# Side-chain swaps in an antibody Fv against a RelE/StbE toxin

The target is a type II toxin-antitoxin system mRNA interferase toxin of the RelE/StbE family, from the Patescibacteria group.

Target sequence: MIVTTTRKFDKKFRKQSIQIKTAFKNRVEIFLKNSDDPILKIHRLSGKLRDLWSFNVTGDVRVVFDRSRREIAIFVDIGTHSELYS

Starting Fv, numbered sequentially along each chain: VH: QITLKESGPTLVKPTQTLTLTCTVSGFSLTDYSVNWIRQPPGKALEWLGVITFYDITTYNAAFMSRLTITKDNSKNQVVLTMNNMDPVDTATYYCARESTIGDSETFDYWGQGTLVTVSS VL: DIQMTQSPSSLSASVGDRVTITCKASQDIGNDLAWYQQKPGKAPKLLIYDATNRYTGVPDRFSGSGYGTDFTFTISSLQPEDIATYFCQQEYDYPLTFGQGTKLEIK

A model of the two together, with the target as the first chain:
Amino acid sequence: MIVTTTRKFDKKFRKQSIQIKTAFKNRVEIFLKNSDDPILKIHRLSGKLRDLWSFNVTGDVRVVFDRSRREIAIFVDIGTHSELYS
Amino acid sequence: QITLKESGPTLVKPTQTLTLTCTVSGFSLTDYSVNWIRQPPGKALEWLGVITFYDITTYNAAFMSRLTITKDNSKNQVVLTMNNMDPVDTATYYCARESTIGDSETFDYWGQGTLVTVSS
Amino acid sequence: DIQMTQSPSSLSASVGDRVTITCKASQDIGNDLAWYQQKPGKAPKLLIYDATNRYTGVPDRFSGSGYGTDFTFTISSLQPEDIATYFCQQEYDYPLTFGQGTKLEIK
């Protein structure tokens, strides 16, 4: 599994708290080892985001990613549920 | 004092693997992302990829099949590996630090660059 | 990939002149644009970030403007030490891409 990011993701990530940055690093390590790990709560999104997926960083903070190509995940957004879907 | 310095071979034969090391000082690789950029003689800069302070790599798709960027935070080193070199890969190779000023992720500090010539 | 088209490719001007260089993006990039100065044999130096903001220590004679697709870099009063190649860079999306540059010479 290869993970990449978009500029949008990177810009939003640098504004996250140190606690979120730390949690993200731990979740990415898990994602790289087993992207089906239950702690990630990976699921496909619906509506205008229906070709994208999410995993949890914390209870409220999520990463939105594109997995349309085999063996590549593109992280496209990060934020709370309200920031991502409002 | 913030510095970046590229080191490695300056002459590589076609098909060989290039390995360049960027050694940084005056900042931590756990705080700043480092990019690799090259400039063919007389041509525009080409972005190769980034390794972020959160340990994610993103590559230019044109080079992705033969490019690897790694780092060792404790050694202050970022390593570029490019397989299957060709004469068109002759360029000056730079490592550069991403700025944290404003909303932009621009390159505020660059190494001096190293010219890599690929010829038989 | 976002293509950056820069003009002119070269420019000759006198000390004290106002110099203008343009950069056009192949799609809307908002203000995600930087300007760099590169002297022969040297690494680039950042001048302008977020299209309009001067980087630390950059003289007031350097300015940037624009939003979306059309961007302008201006030197209000050209100095002898401003001899260099100037280029733009979009930071909106990967791969990051650069203009081919404008070589500036003093008459």

Nothing here is measured in a lab: both the structures and the effect of each swap are computed predictions.

## Heavy-chain loops at the target's helices

The first variant is H:Y54→M (H: marks the heavy chain, L: the light chain, and target residues have no prefix). In CDR-H2, the tyrosine rests against F9, F13 and F24 and hydrogen-bonds to D10. The swap is predicted to be strongly deleterious, so the starting design remains the current lead. The complex cannot be modelled with confidence, but a flexible methionine is probably a poor substitute for a flat ring among these phenylalanines.

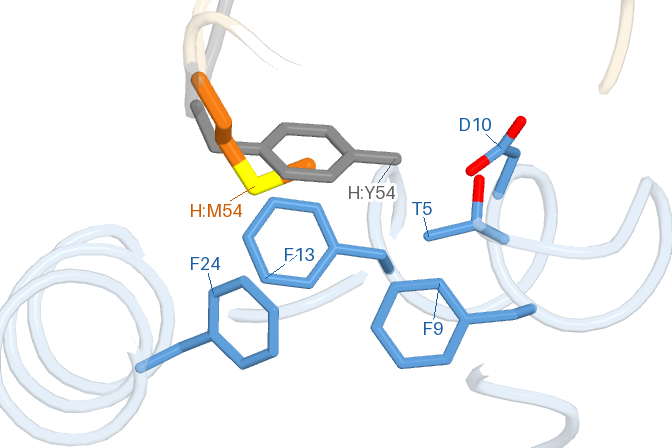
H:Y54→M beside T5, F9, D10, F13 and F24, with the old side chain in gray, the new one in orange and target residues in blue. The close-ups each come from a single predicted structure, whose polar contacts are dashed; the text counts only contacts that most of the models share.

In CDR-H3, H:T100→Q changes a residue whose backbone hydrogen-bonds to R14. This variant ranks about level with the current lead and is set aside. Glutamine keeps the bond, which requires no particular side-chain group.

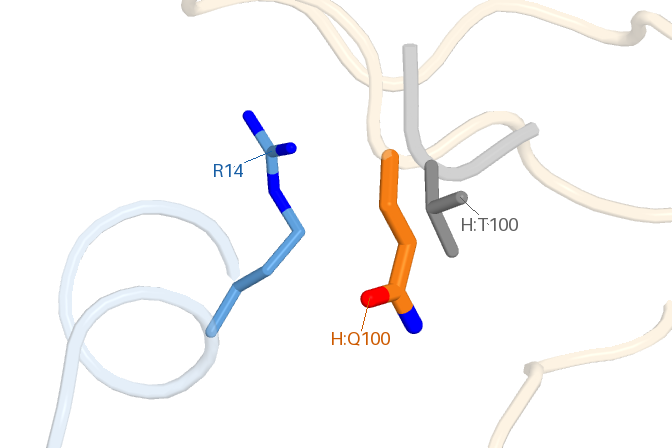
H:T100→Q next to the target's R14.

H:T100→V replaces the same neighbor of R14 with a nonpolar residue of similar shape. The predicted effect is neutral, and threonine stays. Valine has no persistent contact with the target, which suggests that the backbone bond contributes little.

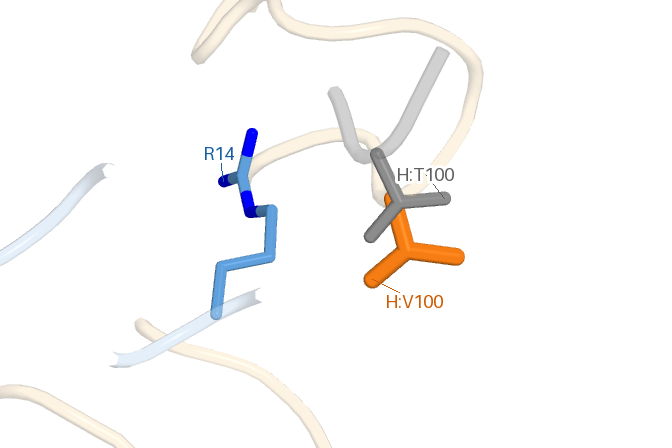
H:T100→V, shown with R14.

## Around the target's first strand and loop

L:Y94→T alters a CDR-L3 tyrosine that lies against T6 and R7 and hydrogen-bonds to R7 and D10. The variant ranks far worse than the current lead and is dropped. No reliable pose emerges. Threonine retains a hydroxyl, but it is probably too short to reach the same partners or fill the ring's space.

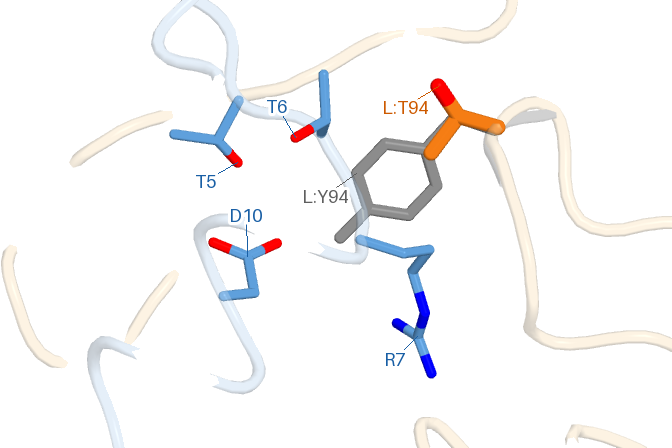
L:Y94→T laid onto the earlier design's pose, with T5, T6, R7 and D10.

H:I56→N changes a CDR-H2 residue that touches the strand residues V3, T4, T5 and F75, along with F24 on a helix. The prediction is strongly deleterious, and isoleucine is retained. The placement of the Fv becomes uncertain. A likely cause is that an amide must shed water to enter this largely nonpolar patch and gets little in return.

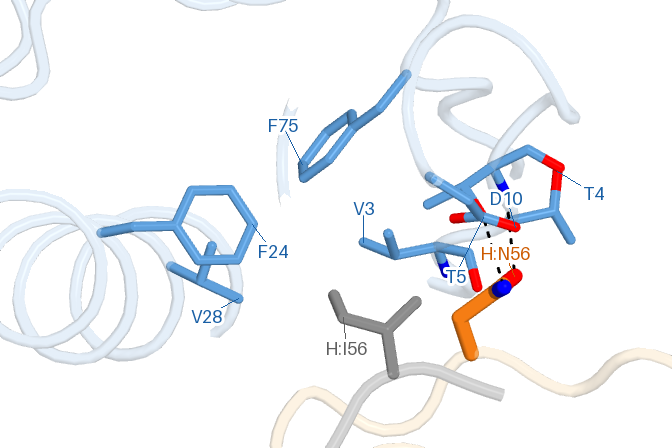
H:I56→N among V3, T4, T5, D10, F24, V28 and F75.

## Along CDR-H2

H:F53→Y adds a hydroxyl to a ring that leans on F13 and K21. The ranking hardly moves, so the swap is not kept. Tyrosine preserves both contacts and adds a hydrogen bond to K21, while H:I56 loses touch with F24. The gain and loss may cancel, or both may be minor.

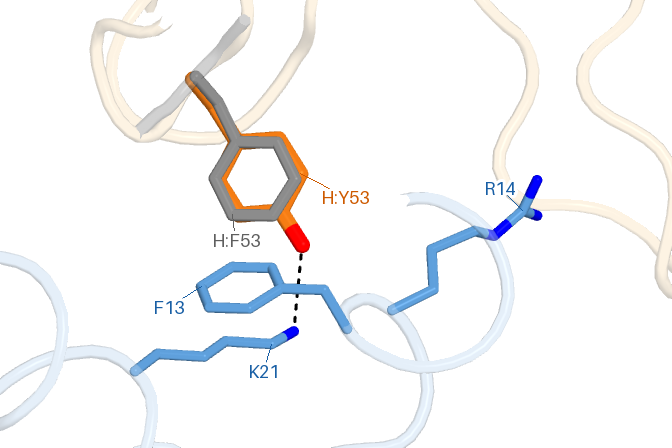
H:F53→Y with F13, R14 and K21.

H:Y54→F removes the hydroxyl from the tyrosine that bonds to D10 and sits among F9, F13 and F24. It ranks better and becomes the current lead. Phenylalanine keeps the aromatic contacts and now rests against D10. Elsewhere, the backbone of L:E91 gains a hydrogen bond to K11, and H:E105 stops packing against R7. Together with the methionine result, this suggests that the ring is what matters, and that burying the hydroxyl costs more than its bond repays.

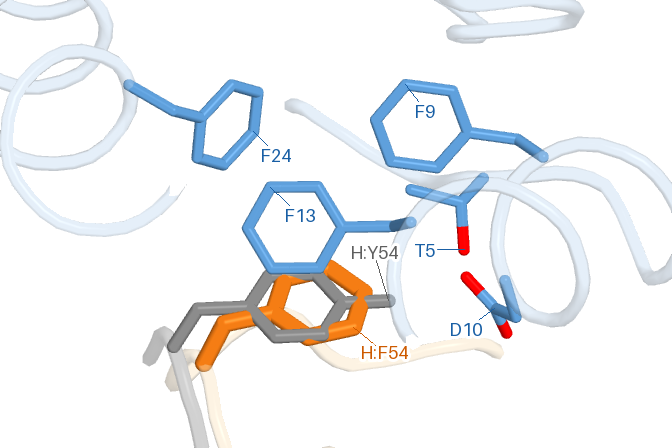
H:Y54→F amid T5, F9, D10, F13 and F24.

H:T57→V exchanges a hydroxyl for a methyl on a residue that hydrogen-bonds to T4 through its backbone. Against the new lead it is predicted to be neutral, and it is left out. Valine makes the same bond, so the main chain appears to do the work here.

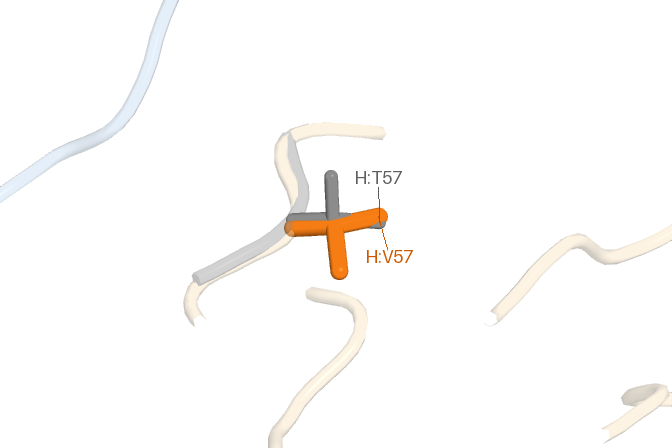
H:T57→V, with no target residue near enough to draw.

## Loops around the helix from R7 to R14

H:S99→G removes the side chain of a CDR-H3 residue with no lasting target contact. The swap is predicted to be beneficial and joins H:F54 in the current lead. Glycine makes no lasting contact either, and L:Y94 loses its hydrogen bond to R7, so the contacts do not explain the gain. Glycine may let the loop adopt a more suitable shape.

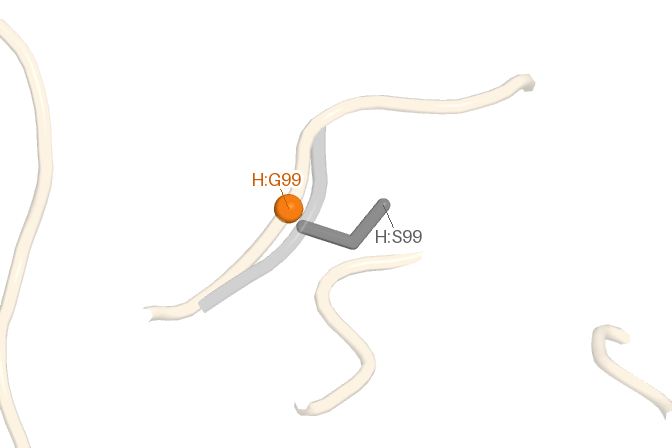
H:S99→G, with no target residue within drawing range.

In CDR-L1, L:D32→G takes away a carboxylate that forms a salt bridge with K11. The variant ranks about the same, and the current lead stands. The bridge disappears, as does the bond from the L:E91 backbone to K11. Holding this lysine seems to matter little, perhaps because water serves it about as well.

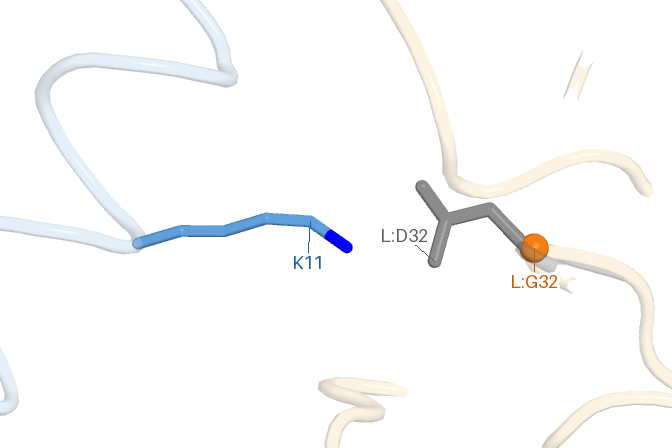
L:D32→G beside K11.

H:F54→A puts a methyl in place of the side chain touching F9, D10, F13 and F24. It ranks far worse, so phenylalanine stays. Alanine contacts only F24 and K25, and H:F53 comes away from R14, although H:E105 gains a salt bridge to R7. The likely problem is unfilled space in the aromatic cluster, consistent with both earlier swaps here.

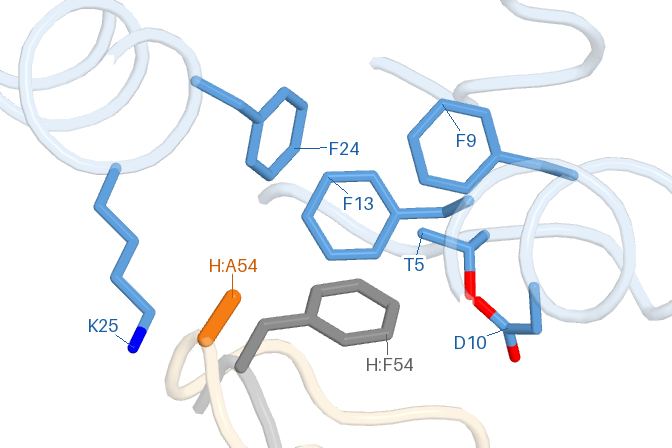
H:F54→A with T5, F9, D10, F13, F24 and K25.

L:E91→L makes a CDR-L3 position nonpolar. The glutamate forms a salt bridge with R7, and its backbone hydrogen-bonds to R7 and K11. Predicted to be beneficial, the swap is carried into the current lead. Leucine keeps only the backbone bond to R7, while L:Y94 gains contact with T5. These contacts do not fully account for the result. Leucine may help settle the loop, or spare the cost of burying another acid near R7.

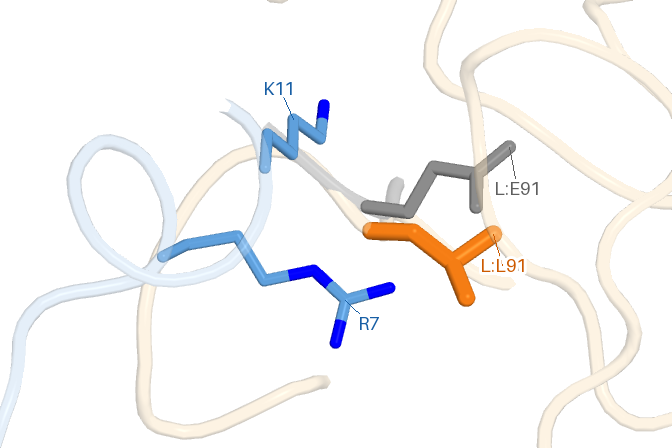
L:E91→L next to R7 and K11.

H:E105→G removes a CDR-H3 side chain that pairs with the charges of R7 and R14 and lies along R14. The residue's backbone also bonds to R7. The predicted effect is neutral, and the lead is unchanged. Only the backbone bond survives, so these salt bridges appear dispensable, possibly because H:E98 also engages both arginines.

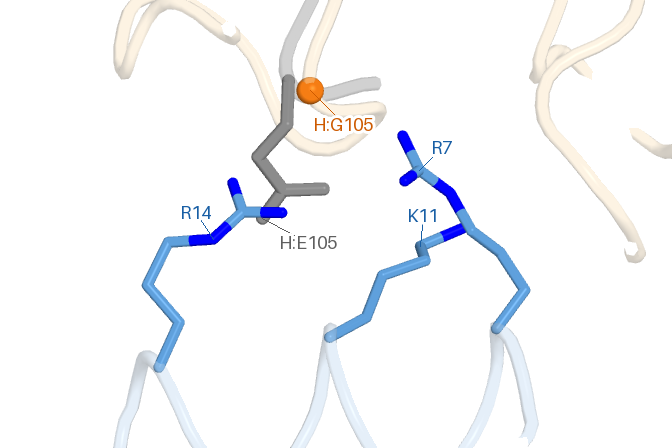
H:E105→G with R7, K11 and R14.

H:E98→R reverses the charge of that other CDR-H3 glutamate, which bridges to R7 and R14. The swap is predicted to be strongly deleterious and is discarded. The new arginine sits close to R7, and the interface loosens: H:F53 leaves R14, H:F54 leaves D10, and H:E105 loses its backbone bond to R7. Repulsion between like charges, compounded by extra bulk, is the probable cause.

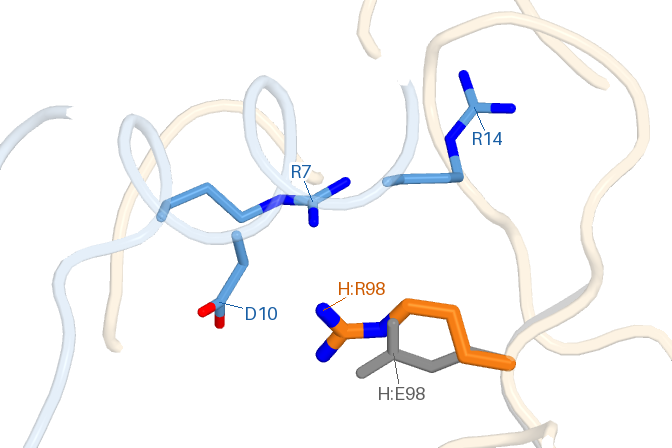
H:E98→R near R7, D10 and R14.

## The strand patch and the arginine pair

H:I56→Y places a ring where isoleucine meets V3, T4, T5, F24 and F75. It ranks on a par with the current lead and is not adopted. Tyrosine still touches V3, T5 and F24, though H:F54 loses F24 and L:Y94 no longer packs against T5 or D10. Set beside the asparagine result, this suggests that the patch needs ample nonpolar surface but tolerates different shapes.

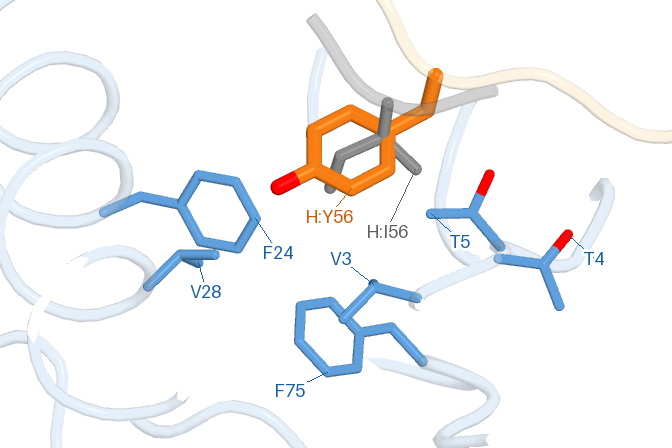
H:I56→Y among V3, T4, T5, F24, V28 and F75.

H:E98→W substitutes a large, uncharged ring for the glutamate paired with R7 and R14. The variant ranks worse, and glutamate is retained. Tryptophan lies against R7, and R14 picks up contacts with H:T100 and the H:D103 backbone. However, the position's salt bridges are gone, along with the H:E105 backbone bond to R7. Both swaps here point to a preference for an acid, with a neutral replacement costing less than a positive one.

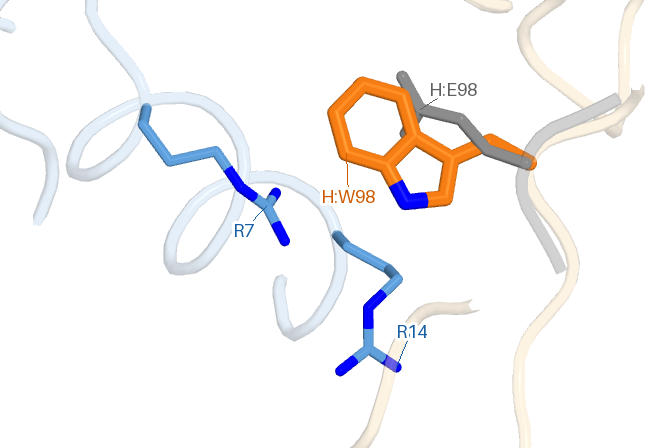
H:E98→W with R7 and R14.

## The whole interface

The best design overall carries H:Y54→F, H:S99→G and L:E91→L. It ranks far better than the start, and its interface is predicted with confidence.

Final Fv: VH: QITLKESGPTLVKPTQTLTLTCTVSGFSLTDYSVNWIRQPPGKALEWLGVITFFDITTYNAAFMSRLTITKDNSKNQVVLTMNNMDPVDTATYYCAREGTIGDSETFDYWGQGTLVTVSS VL: DIQMTQSPSSLSASVGDRVTITCKASQDIGNDLAWYQQKPGKAPKLLIYDATNRYTGVPDRFSGSGYGTDFTFTISSLQPEDIATYFCQQLYDYPLTFGQGTKLEIK

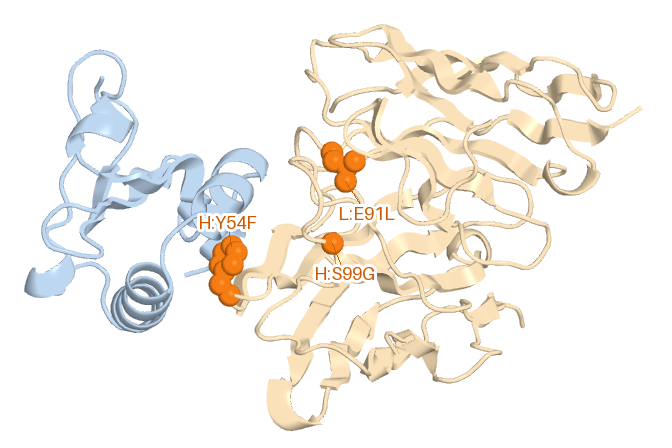
The final complex, with the target in pale blue, the binder in pale orange and side chains that differ from the start as orange spheres.

Against this target, the predictions favor an aromatic ring at H:54 facing F9, F13 and F24, with phenylalanine ahead of tyrosine. They favor a sizeable, largely nonpolar side chain at H:56 over the strand patch, glutamate at H:98 for R7 and R14, and tyrosine at L:94 across T5, T6, R7 and D10. Glycine at H:99 and leucine at L:91 also help, for less certain reasons.

The swaps tried at H:53, H:57, H:100, H:105 and L:32 make little predicted difference, even where they remove salt bridges. The changes to avoid are losing the ring at H:54 or L:94, putting a small polar residue at H:56, and replacing the acid at H:98 with a bulky or, above all, a positive side chain.